# Mutating a minibinder against a Cytophagales DUF2384 protein

Target, a DUF2384 domain-containing protein from Cytophagales: MNTIVSIPAAAATGMQFVQQVRTGLPTAEAQRQVRQLAVELDLTLGDMSGILATAERTFARQLSADKALALNKSQAERLLLLQLLAAHGLAVFEDQGKFNRWLRRPLPVLQQQSPLQLLDTVTGFRVVDQLLGRMEHGVYS

Starting binder, 70 residues: MSETDAIRKVARRFARRLRRFRRRNRGRPRRAARERRRKRPKFMELVLRIVQSGGNVTDADLDRELDRIF

Folding the sequences together gives this model.
């Protein structure tokens, strides 16, 4: 089944993802990426802090201070997962607005939770990416 | 350009090209669907290379890579 980096799975092994996370991001780049993704996906501060598993108040201070945003490995992993999911979602929906609405739609297959609600765990990212893969292959058409 | 800038640009450009491709192939929906399924993995490969490069790519690089997909 599809994972965040499973398409094509053979060329994008788990080690490639691990190495990218361990390489990390310069702090200025991390801050820019977080702000840009929040705008593109229409995420609130609460959404983003939940996705990065960071206390909202702490995260708000980091962003407001115009200081370098230093992400730990868990946060860096989640940011990369979000970038990949967003690219995958746009490729499937072919429209940013449609993907953004889908992220917030309660789905029966998710027990009436939205895809966005699941992104506060790494496993949730996997589940949501699997759904996108199923849509990509026409399972739900 | 930055990694995020490159990822978002290539994703938006890919989506736009897919919409044009779908419109041009409205009369052959099964063929169009098969071709879109083939193109998406190539796009995801491109995204991963951009991540690995840290965004060290130009606008021309993105368009050239997208031309290879389409």
């Amino acid at each position: 089944m599809n994972t965040i980096v499973s398409i094509p799975a053979a060329a994008a092994t788990g080690m490639q993802f691990v190495q990218q996370v361990r390489t990390g991001l310069p702090t200025a780049e991390a801050q820019r990426q977080v702000r840009q993704l929040a705008v593109e996906l229409d995420l609130t501060l609460g959404d983003m802090s939940g996705i990065l598993a960071t206390a909202e108040r702490t995260f708000a201070r980091q962003l407001s201070a115009d200081k370098a945003l230093a992400l730990n490995k868990s946060q860096a992993e989640r940011l990369l997962l979000l970038q990949l999911l967003a690219a995958h979602g746009l490729a499937v929906f072919e429209d940013q607005g449609k993907f953004n609405r889908w992220l917030r739609r309660p789905l029966p297959v998710l027990q009436q939770q939205s895809p966005l609600q699941l992104l506060d765990t790494v496993t949730g990212f996997r589940v949501v990416d699997q759904l996108l893969g199923r849509m990509e292959h026409g399972v739900y058409s | 350009m930055s990694e995020t800038d490159a990822i978002r640009k290539v994703a938006r450009r890919f989506a736009r090209r897919l919409r044009r491709f779908r419109r041009r192939n409205r009369g052959r929906p099964r063929r169009a669907a098969r071709e879109r399924r083939r193109k998406r993995p190539k796009f995801m490969e491109l995204v991963l290379r951009i991540v690995q490069s840290g965004g060290n790519v130009t606008d021309a690089d993105l368009d050239r890579e997208l031309d290879r997909i389409f």

The site was mostly helical, combining nonpolar target residues such as Leu80, Ala87, Leu90 and Ala91 with polar ones such as Gln20, Gln33, Glu40 and Glu94. The binder met it with two helices, pairing Arg8 with the target's Glu40, and Arg22 and Arg40 with its Glu94. All structures and binding outcomes here were computational estimates, and none was measured. Each variant was built on the current lead, initially the starting binder, and compared with it.

## A11G+A15S

A11G+A15S was worth a look, because it greatly impaired predicted binding. In the binder's first helix, Ala11 had rested on target Leu90, and Ala15 on Leu90 and Glu94. The variant could not be placed reliably. Glycine and serine both favor helices less than alanine and offer less nonpolar surface, so either may have contributed.

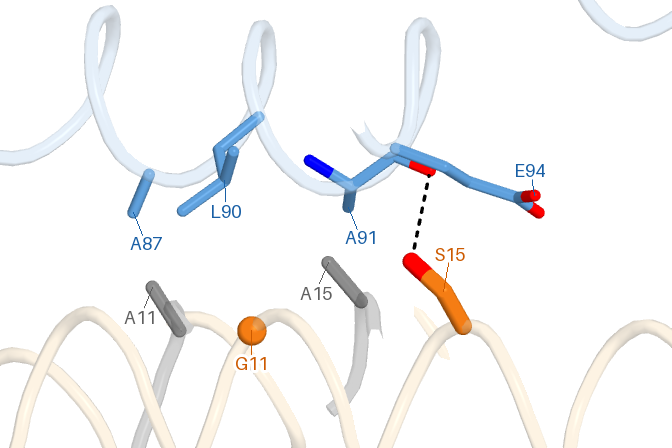
A11G and A15S near target Ala87, Leu90, Ala91 and Glu94, with old side chains gray, new ones orange and target residues blue. In every panel, a dashed line is a polar contact in that particular model; the text goes by what most predictions agree on, which may be fewer bonds.

## E3G+F14K

With E3G+F14K, the binder was predicted to bind far more loosely. Its Glu3 had hydrogen-bonded to target Gln33, though close to the like-charged Glu29, and its Phe14 had covered target Ala91. No dependable model of the complex emerged. Putting a charge against that alanine plausibly hurt, as might a flexible glycine in the helix.

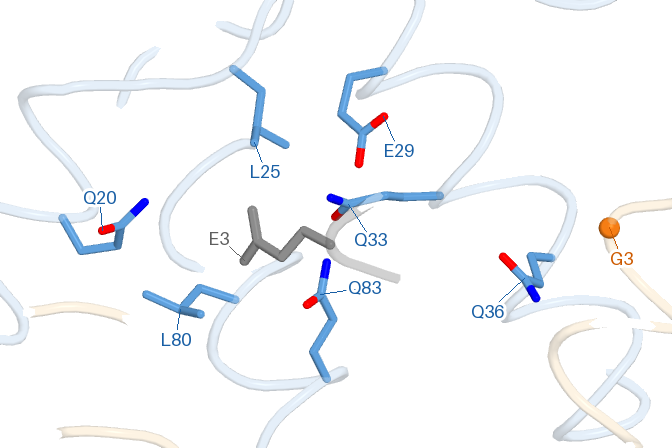
E3G, overlaid on the earlier pose, near target Glu29, Gln33 and Gln36.

## A15L+E45I

For A15L+E45I, predicted binding was lower. Binder Glu45, in the second helix, had made no lasting target contact, whereas Ala15 lay against target Leu90 and Glu94. Leucine may have been too bulky there, although the variant's uncertain placement left this unconfirmed.

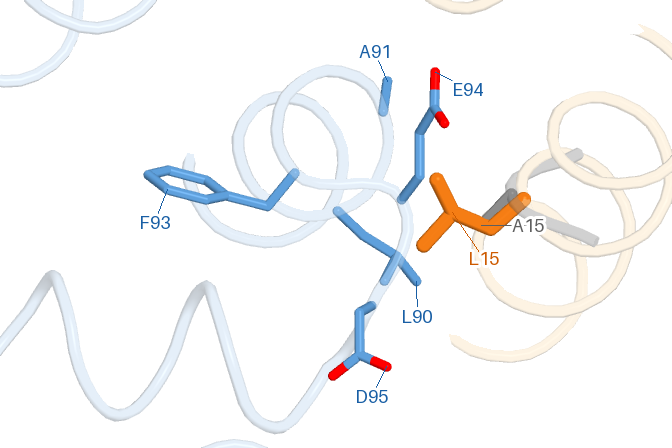
A15L, overlaid on the earlier pose, near target Leu90, Ala91 and Glu94.

## S2D+A11G

Given S2D+A11G, computed binding dropped steeply. Ser2, just ahead of the binder's first helix, had only grazed target Glu29 and Arg32, and Ala11 again lost the methyl group facing target Leu90. No reliable pose resulted. A second loss involving Gly11 cast suspicion on it, but Asp2 could also have been repelled by Glu29.

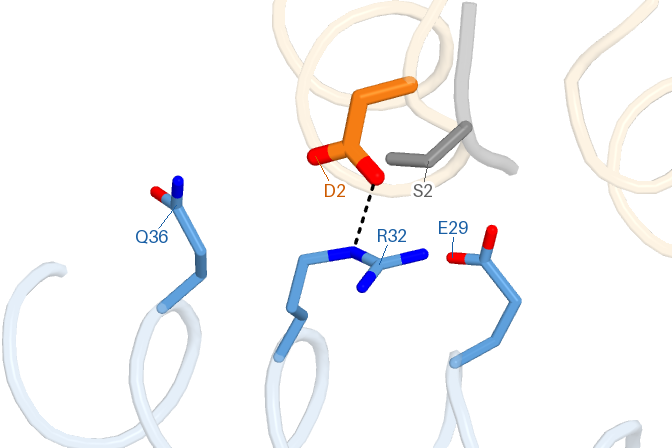
S2D near target Glu29, Arg32 and Gln36.

## T4P+R37K

Under T4P+R37K, predicted affinity went up sharply. Binder Thr4 had leaned on target Gln36; in a shifted pose, Pro4 met Leu25, Gln33 and Gln83. Proline is tolerated in a helix's first turn, and its nonpolar ring probably suited Leu25. Binder Lys37 kept the contact arginine had made with target His137.

Elsewhere, binder Glu3 left target Glu29 and Gln33 to hydrogen-bond with Gln20, and Ser2 bonded to Glu29, while Ala11 lost touch with Leu90. Relief of charge repulsion may have helped, though neither mutation was tested alone. This variant became the current lead.

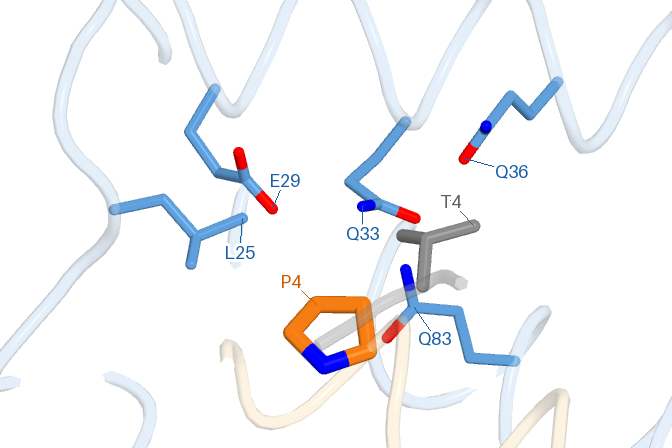
T4P among target Leu25, Gln33, Gln36 and Gln83.

## R19F+R40P

R19F+R40P merited attention because it severely weakened modelled binding. Binder Arg19 had hydrogen-bonded to the backbone of target Glu94, and Arg40 had lain against target Val92 and Glu136. The variant found no convincing pose. Phenylalanine could not supply that bond, and a proline within the second helix probably distorted it.

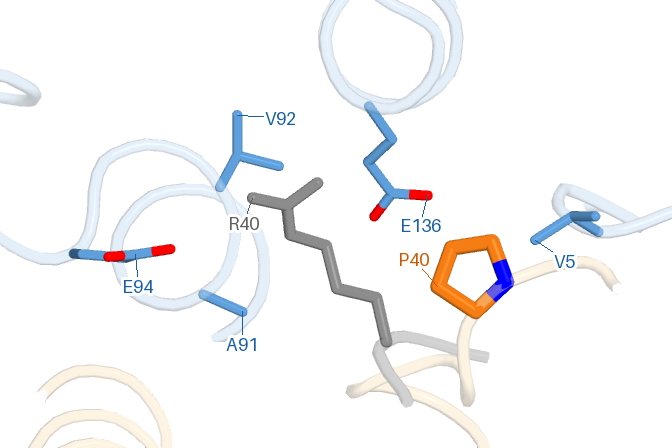
R40P, overlaid on the earlier pose, near target Val92, Glu94 and Glu136.

## K37S+Q52T

Once K37S+Q52T was introduced, the binder was expected to bind much more loosely. Its Lys37 had reached target His137, but serine merely brushed Glu136. Its Thr52 still touched target Gln16 but lacked glutamine's hydrogen bond, and Arg19 no longer packed against target Glu94. The shorter side chains apparently gave up useful reach.

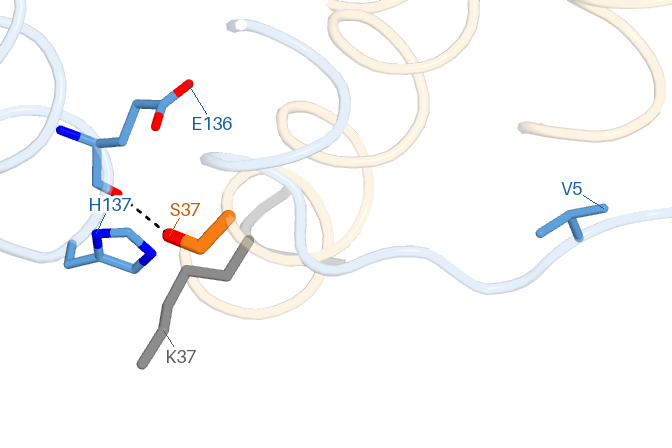
K37S near target Glu136 and His137.

## E3S+D5L+R19L

For E3S+D5L+R19L, computed binding was far lower. In the binder's first helix, Ser3 bonded to target Glu29 instead of Gln20. Leu5 made no lasting contact, whereas Asp5, despite nearby Glu29, had formed a salt bridge with target Arg32 and a hydrogen bond with Gln33. Binder Leu19 hardly reached target Glu94.

The pose shifted, drawing binder Pro4 from target Leu25 and Gln83 toward Gln36. New packing by the binder's Ala11 and Ala15 seemingly could not repay these losses.

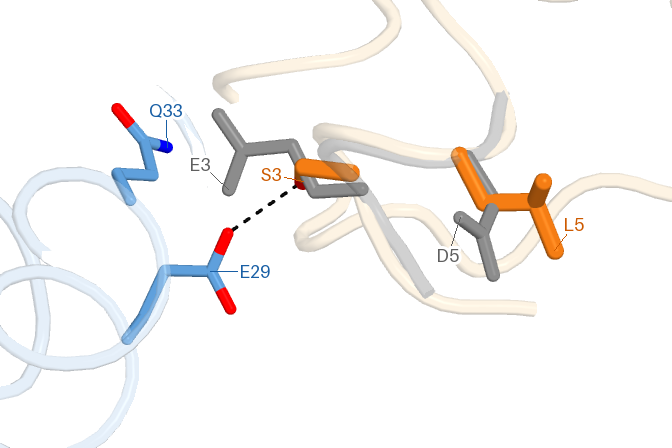
E3S and D5L near target Glu29 and Gln33, with the old binder overlaid on the new pose.

## P4F+S53N

Given P4F+S53N, predicted binding rose markedly. Binder Phe4 kept proline's contacts with target Leu25, Gln33 and Gln83 and extended to Leu79 and Leu80, as though filling a leucine-lined pocket. The pose shifted so that binder Ile7 packed against target Gln83 and Arg8 hydrogen-bonded to it, while Glu3 left Gln20.

Neither serine nor asparagine at binder position 53 held a target contact, making the aromatic ring the likelier, though unproven, cause. This variant became the current lead.

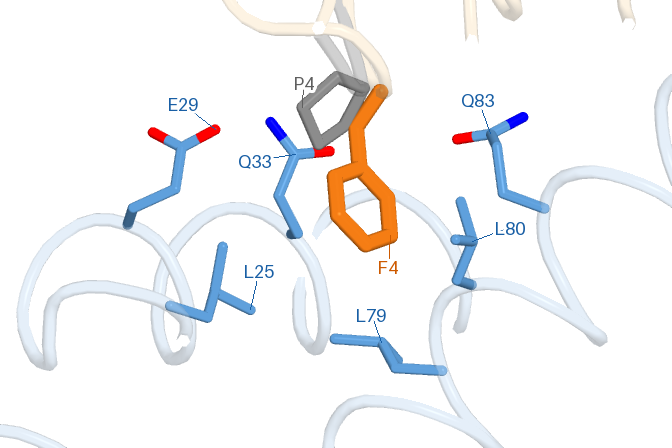
P4F among target Leu25, Gln33, Leu79, Leu80 and Gln83.

## F4L+Q52Y

Under F4L+Q52Y, modelled affinity went down substantially. Binder Leu4 touched the same target residues as phenylalanine, so those contacts did not explain the loss, although leucine may have filled the space less fully. Binder Gln52 had packed on target Gln16 and made a backbone hydrogen bond to Gln20; in a shifted pose, the bulky tyrosine only skimmed Ala12 and Gln16.

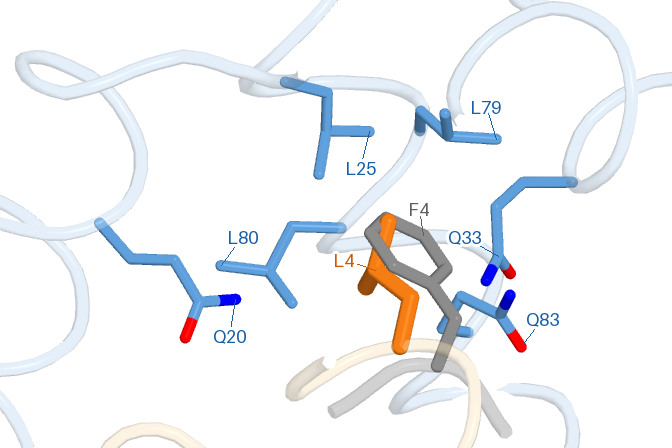
F4L among target Leu25, Gln33, Leu79, Leu80 and Gln83.

## D5Q+V51S

D5Q+V51S was worth examining, because it strongly impaired predicted binding. Glutamine removed the charge that paired binder Asp5 with target Arg32, and serine reduced the nonpolar surface that Val51, in the second helix, had laid against target Gln20. Either could have mattered, and the resulting complex was too uncertain to interpret.

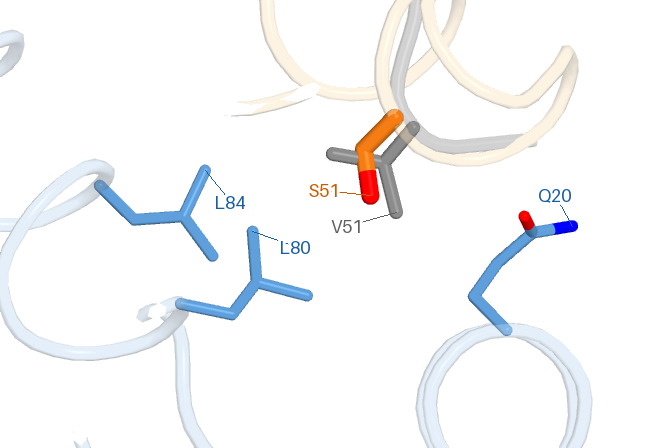
V51S, overlaid on the earlier pose, near target Gln20, Leu80 and Leu84.

## S2N+F4R

Carrying S2N+F4R, the binder was predicted to hold the target far less tightly. Its Asn2 lost serine's hydrogen bond to target Glu29 and only grazed Gln36. Its Arg4 abandoned the leucine pocket for target Gln36, Leu37 and a salt bridge with Glu40. As the pose moved, binder Asp5 lost its bonds to target Arg32 and Gln33, and Glu3 approached the like-charged Glu29. The new ion pair appeared a poor exchange for the aromatic packing.

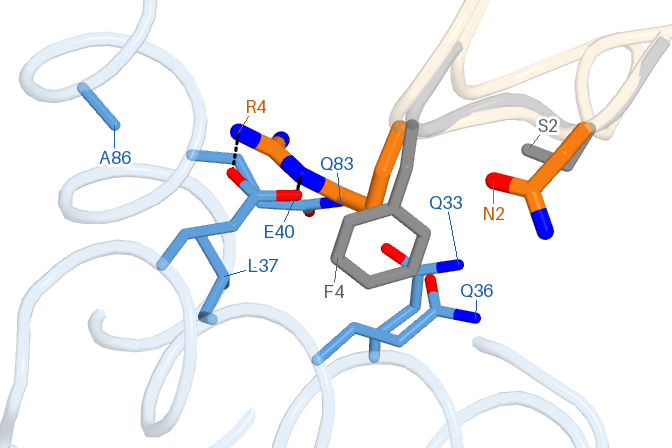
F4R and S2N near target Gln36, Leu37 and Glu40, with the old binder overlaid on the new pose.

## D5G+A15D+L48F

For D5G+A15D+L48F, expected binding was much lower. Glycine deleted the binder side chain that bonded to target Arg32 and Gln33, Asp15 put negative charge where alanine had met target Leu90 and Glu94, and Phe48 enlarged a residue resting on target Thr13. Repulsion by Glu94 was plausible, but without a credible pose the effects could not be separated.

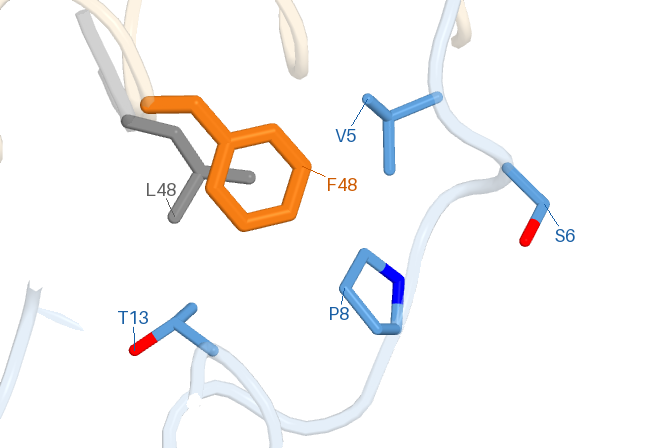
L48F, overlaid on the earlier pose, near target Pro8 and Thr13.

## R12H+L48N+Q52A

Given R12H+L48N+Q52A, computed binding rose. Binder Arg12 had scarcely touched target Glu40 and Leu90, whereas His12 packed on Leu90. In the binder's second helix, Asn48 gave up leucine's contact with target Thr13, and Ala52 traded glutamine's hold on Gln16 and Gln20 for glancing contacts with Ala11, Thr13 and Gln16. Binder Val51 moved from target Gln20 onto Phe17.

The trimmed side chains may have let that helix settle onto more nonpolar surface, but the gain belonged to the mutations jointly. This variant became the current lead.

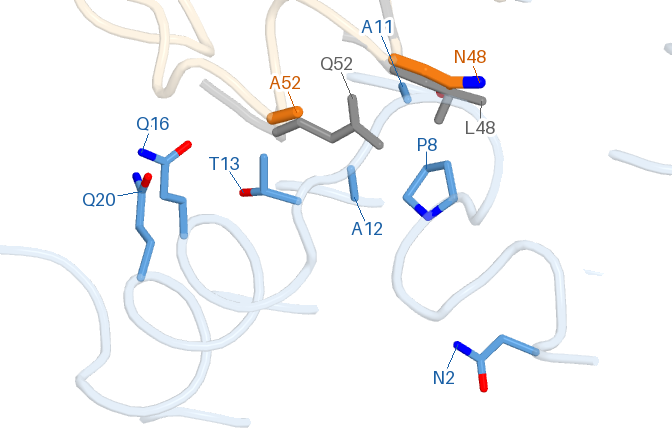
Q52A and L48N near target Ala11, Thr13, Gln16 and Gln20.

## A11L+F43D+V47E

Under A11L+F43D+V47E, predicted affinity fell heavily. Binder Ala11 had sat on target Ala87, Phe43 had covered Ala87 and Ala91, and Val47 had lightly touched Leu84. The variant had no trustworthy pose. Carboxylates were probably costly to bury against this nonpolar stretch, and Leu11 may have crowded it.

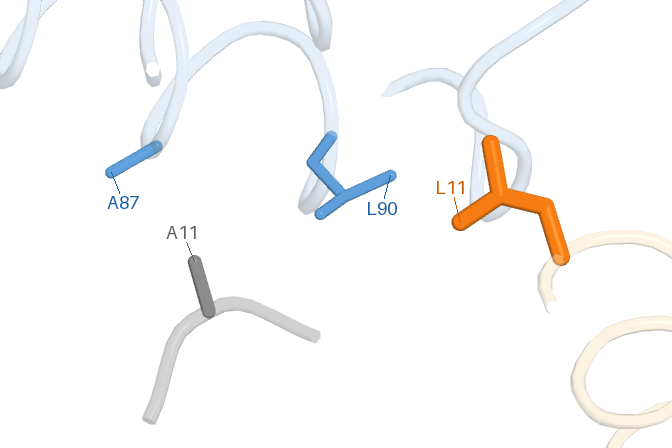
A11L, overlaid on the earlier pose, near target Ala87 and Leu90.

## F4T+F43V

F4T+F43V deserved a look, because it greatly reduced computed binding. It removed the binder's aromatic rings from both the target's leucine pocket and its Ala87 and Ala91 patch, and the complex could not be modelled with confidence. The small, branched replacements probably left both surfaces poorly covered.

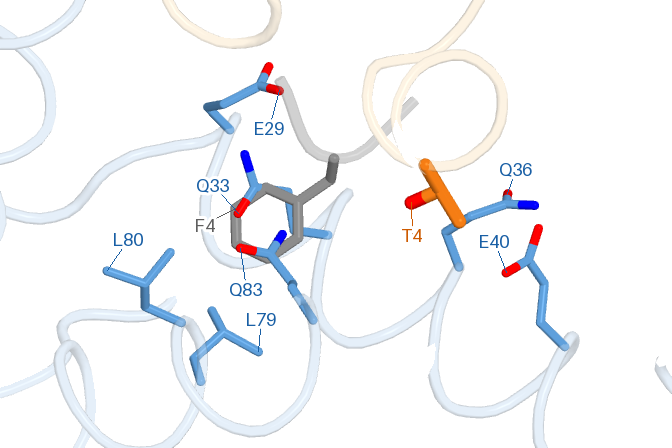
F4T near target Gln33, Leu79, Leu80 and Gln83.

## E3P+F4D

With E3P+F4D, the binder was predicted to bind much more weakly. Its Pro3 packed on target Gln20 and Leu25 but lost the hydrogen bond to Gln20 that Glu3 made in the current lead. Its Asp4 retained target Gln33 and Gln83 but none of the leucines, as expected of a short, charged side chain. Binder Arg8 and Arg19 also lost packing against target Gln83 and Glu94, respectively.

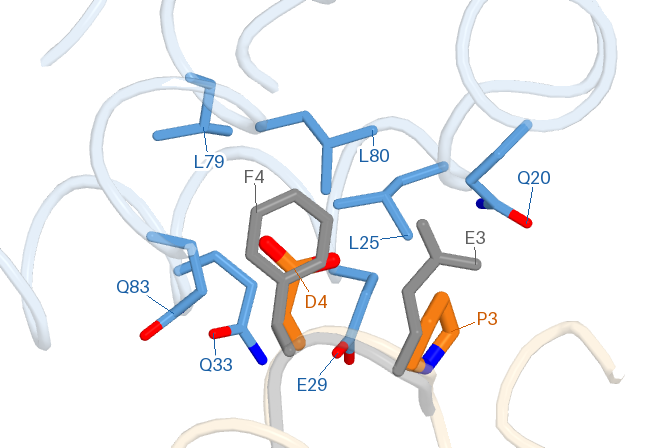
F4D and E3P near target Gln20, Leu25, Gln33, Leu79, Leu80 and Gln83.

## The final design and what the target favored

The best design was the R12H+L48N+Q52A variant, which differed from the start by T4F+R12H+R37K+L48N+Q52A+S53N. It had a confidently modelled interface and far stronger predicted binding than the starting binder.

Final binder: MSEFDAIRKVAHRFARRLRRFRRRNRGRPRRAARERKRKRPKFMELVNRIVANGGNVTDADLDRELDRIF

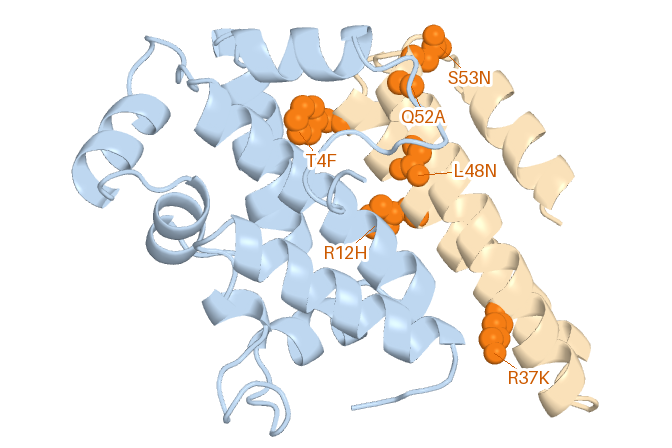
The whole final complex, with the target pale blue, the binder pale orange and side chains that differ from the start as orange spheres.

Because mutations always came in combination, preferences at single positions remained inferences. The predictions chiefly favored phenylalanine at binder position 4, against target Leu25, Leu79 and Leu80. Along target Ala87, Leu90 and Ala91, they favored alanines at binder positions 11 and 15 and rings at 14 and 43. His12 on target Leu90 and Val51 on target Phe17, with a small residue at binder position 52, accompanied a further gain.

Around this packing, the predictions favored complementary polar groups: binder Ser2 for target Glu29, Asp5 for Arg32 and Gln33, Arg8 for Glu40 and Gln83, and Arg19, Arg22 and Arg36 for Glu94. They disfavored shrinking or charging the aromatic side chains, altering the close-set alanines, removing the charge at position 5 or 19, and placing glycine or proline in the middle of a helix.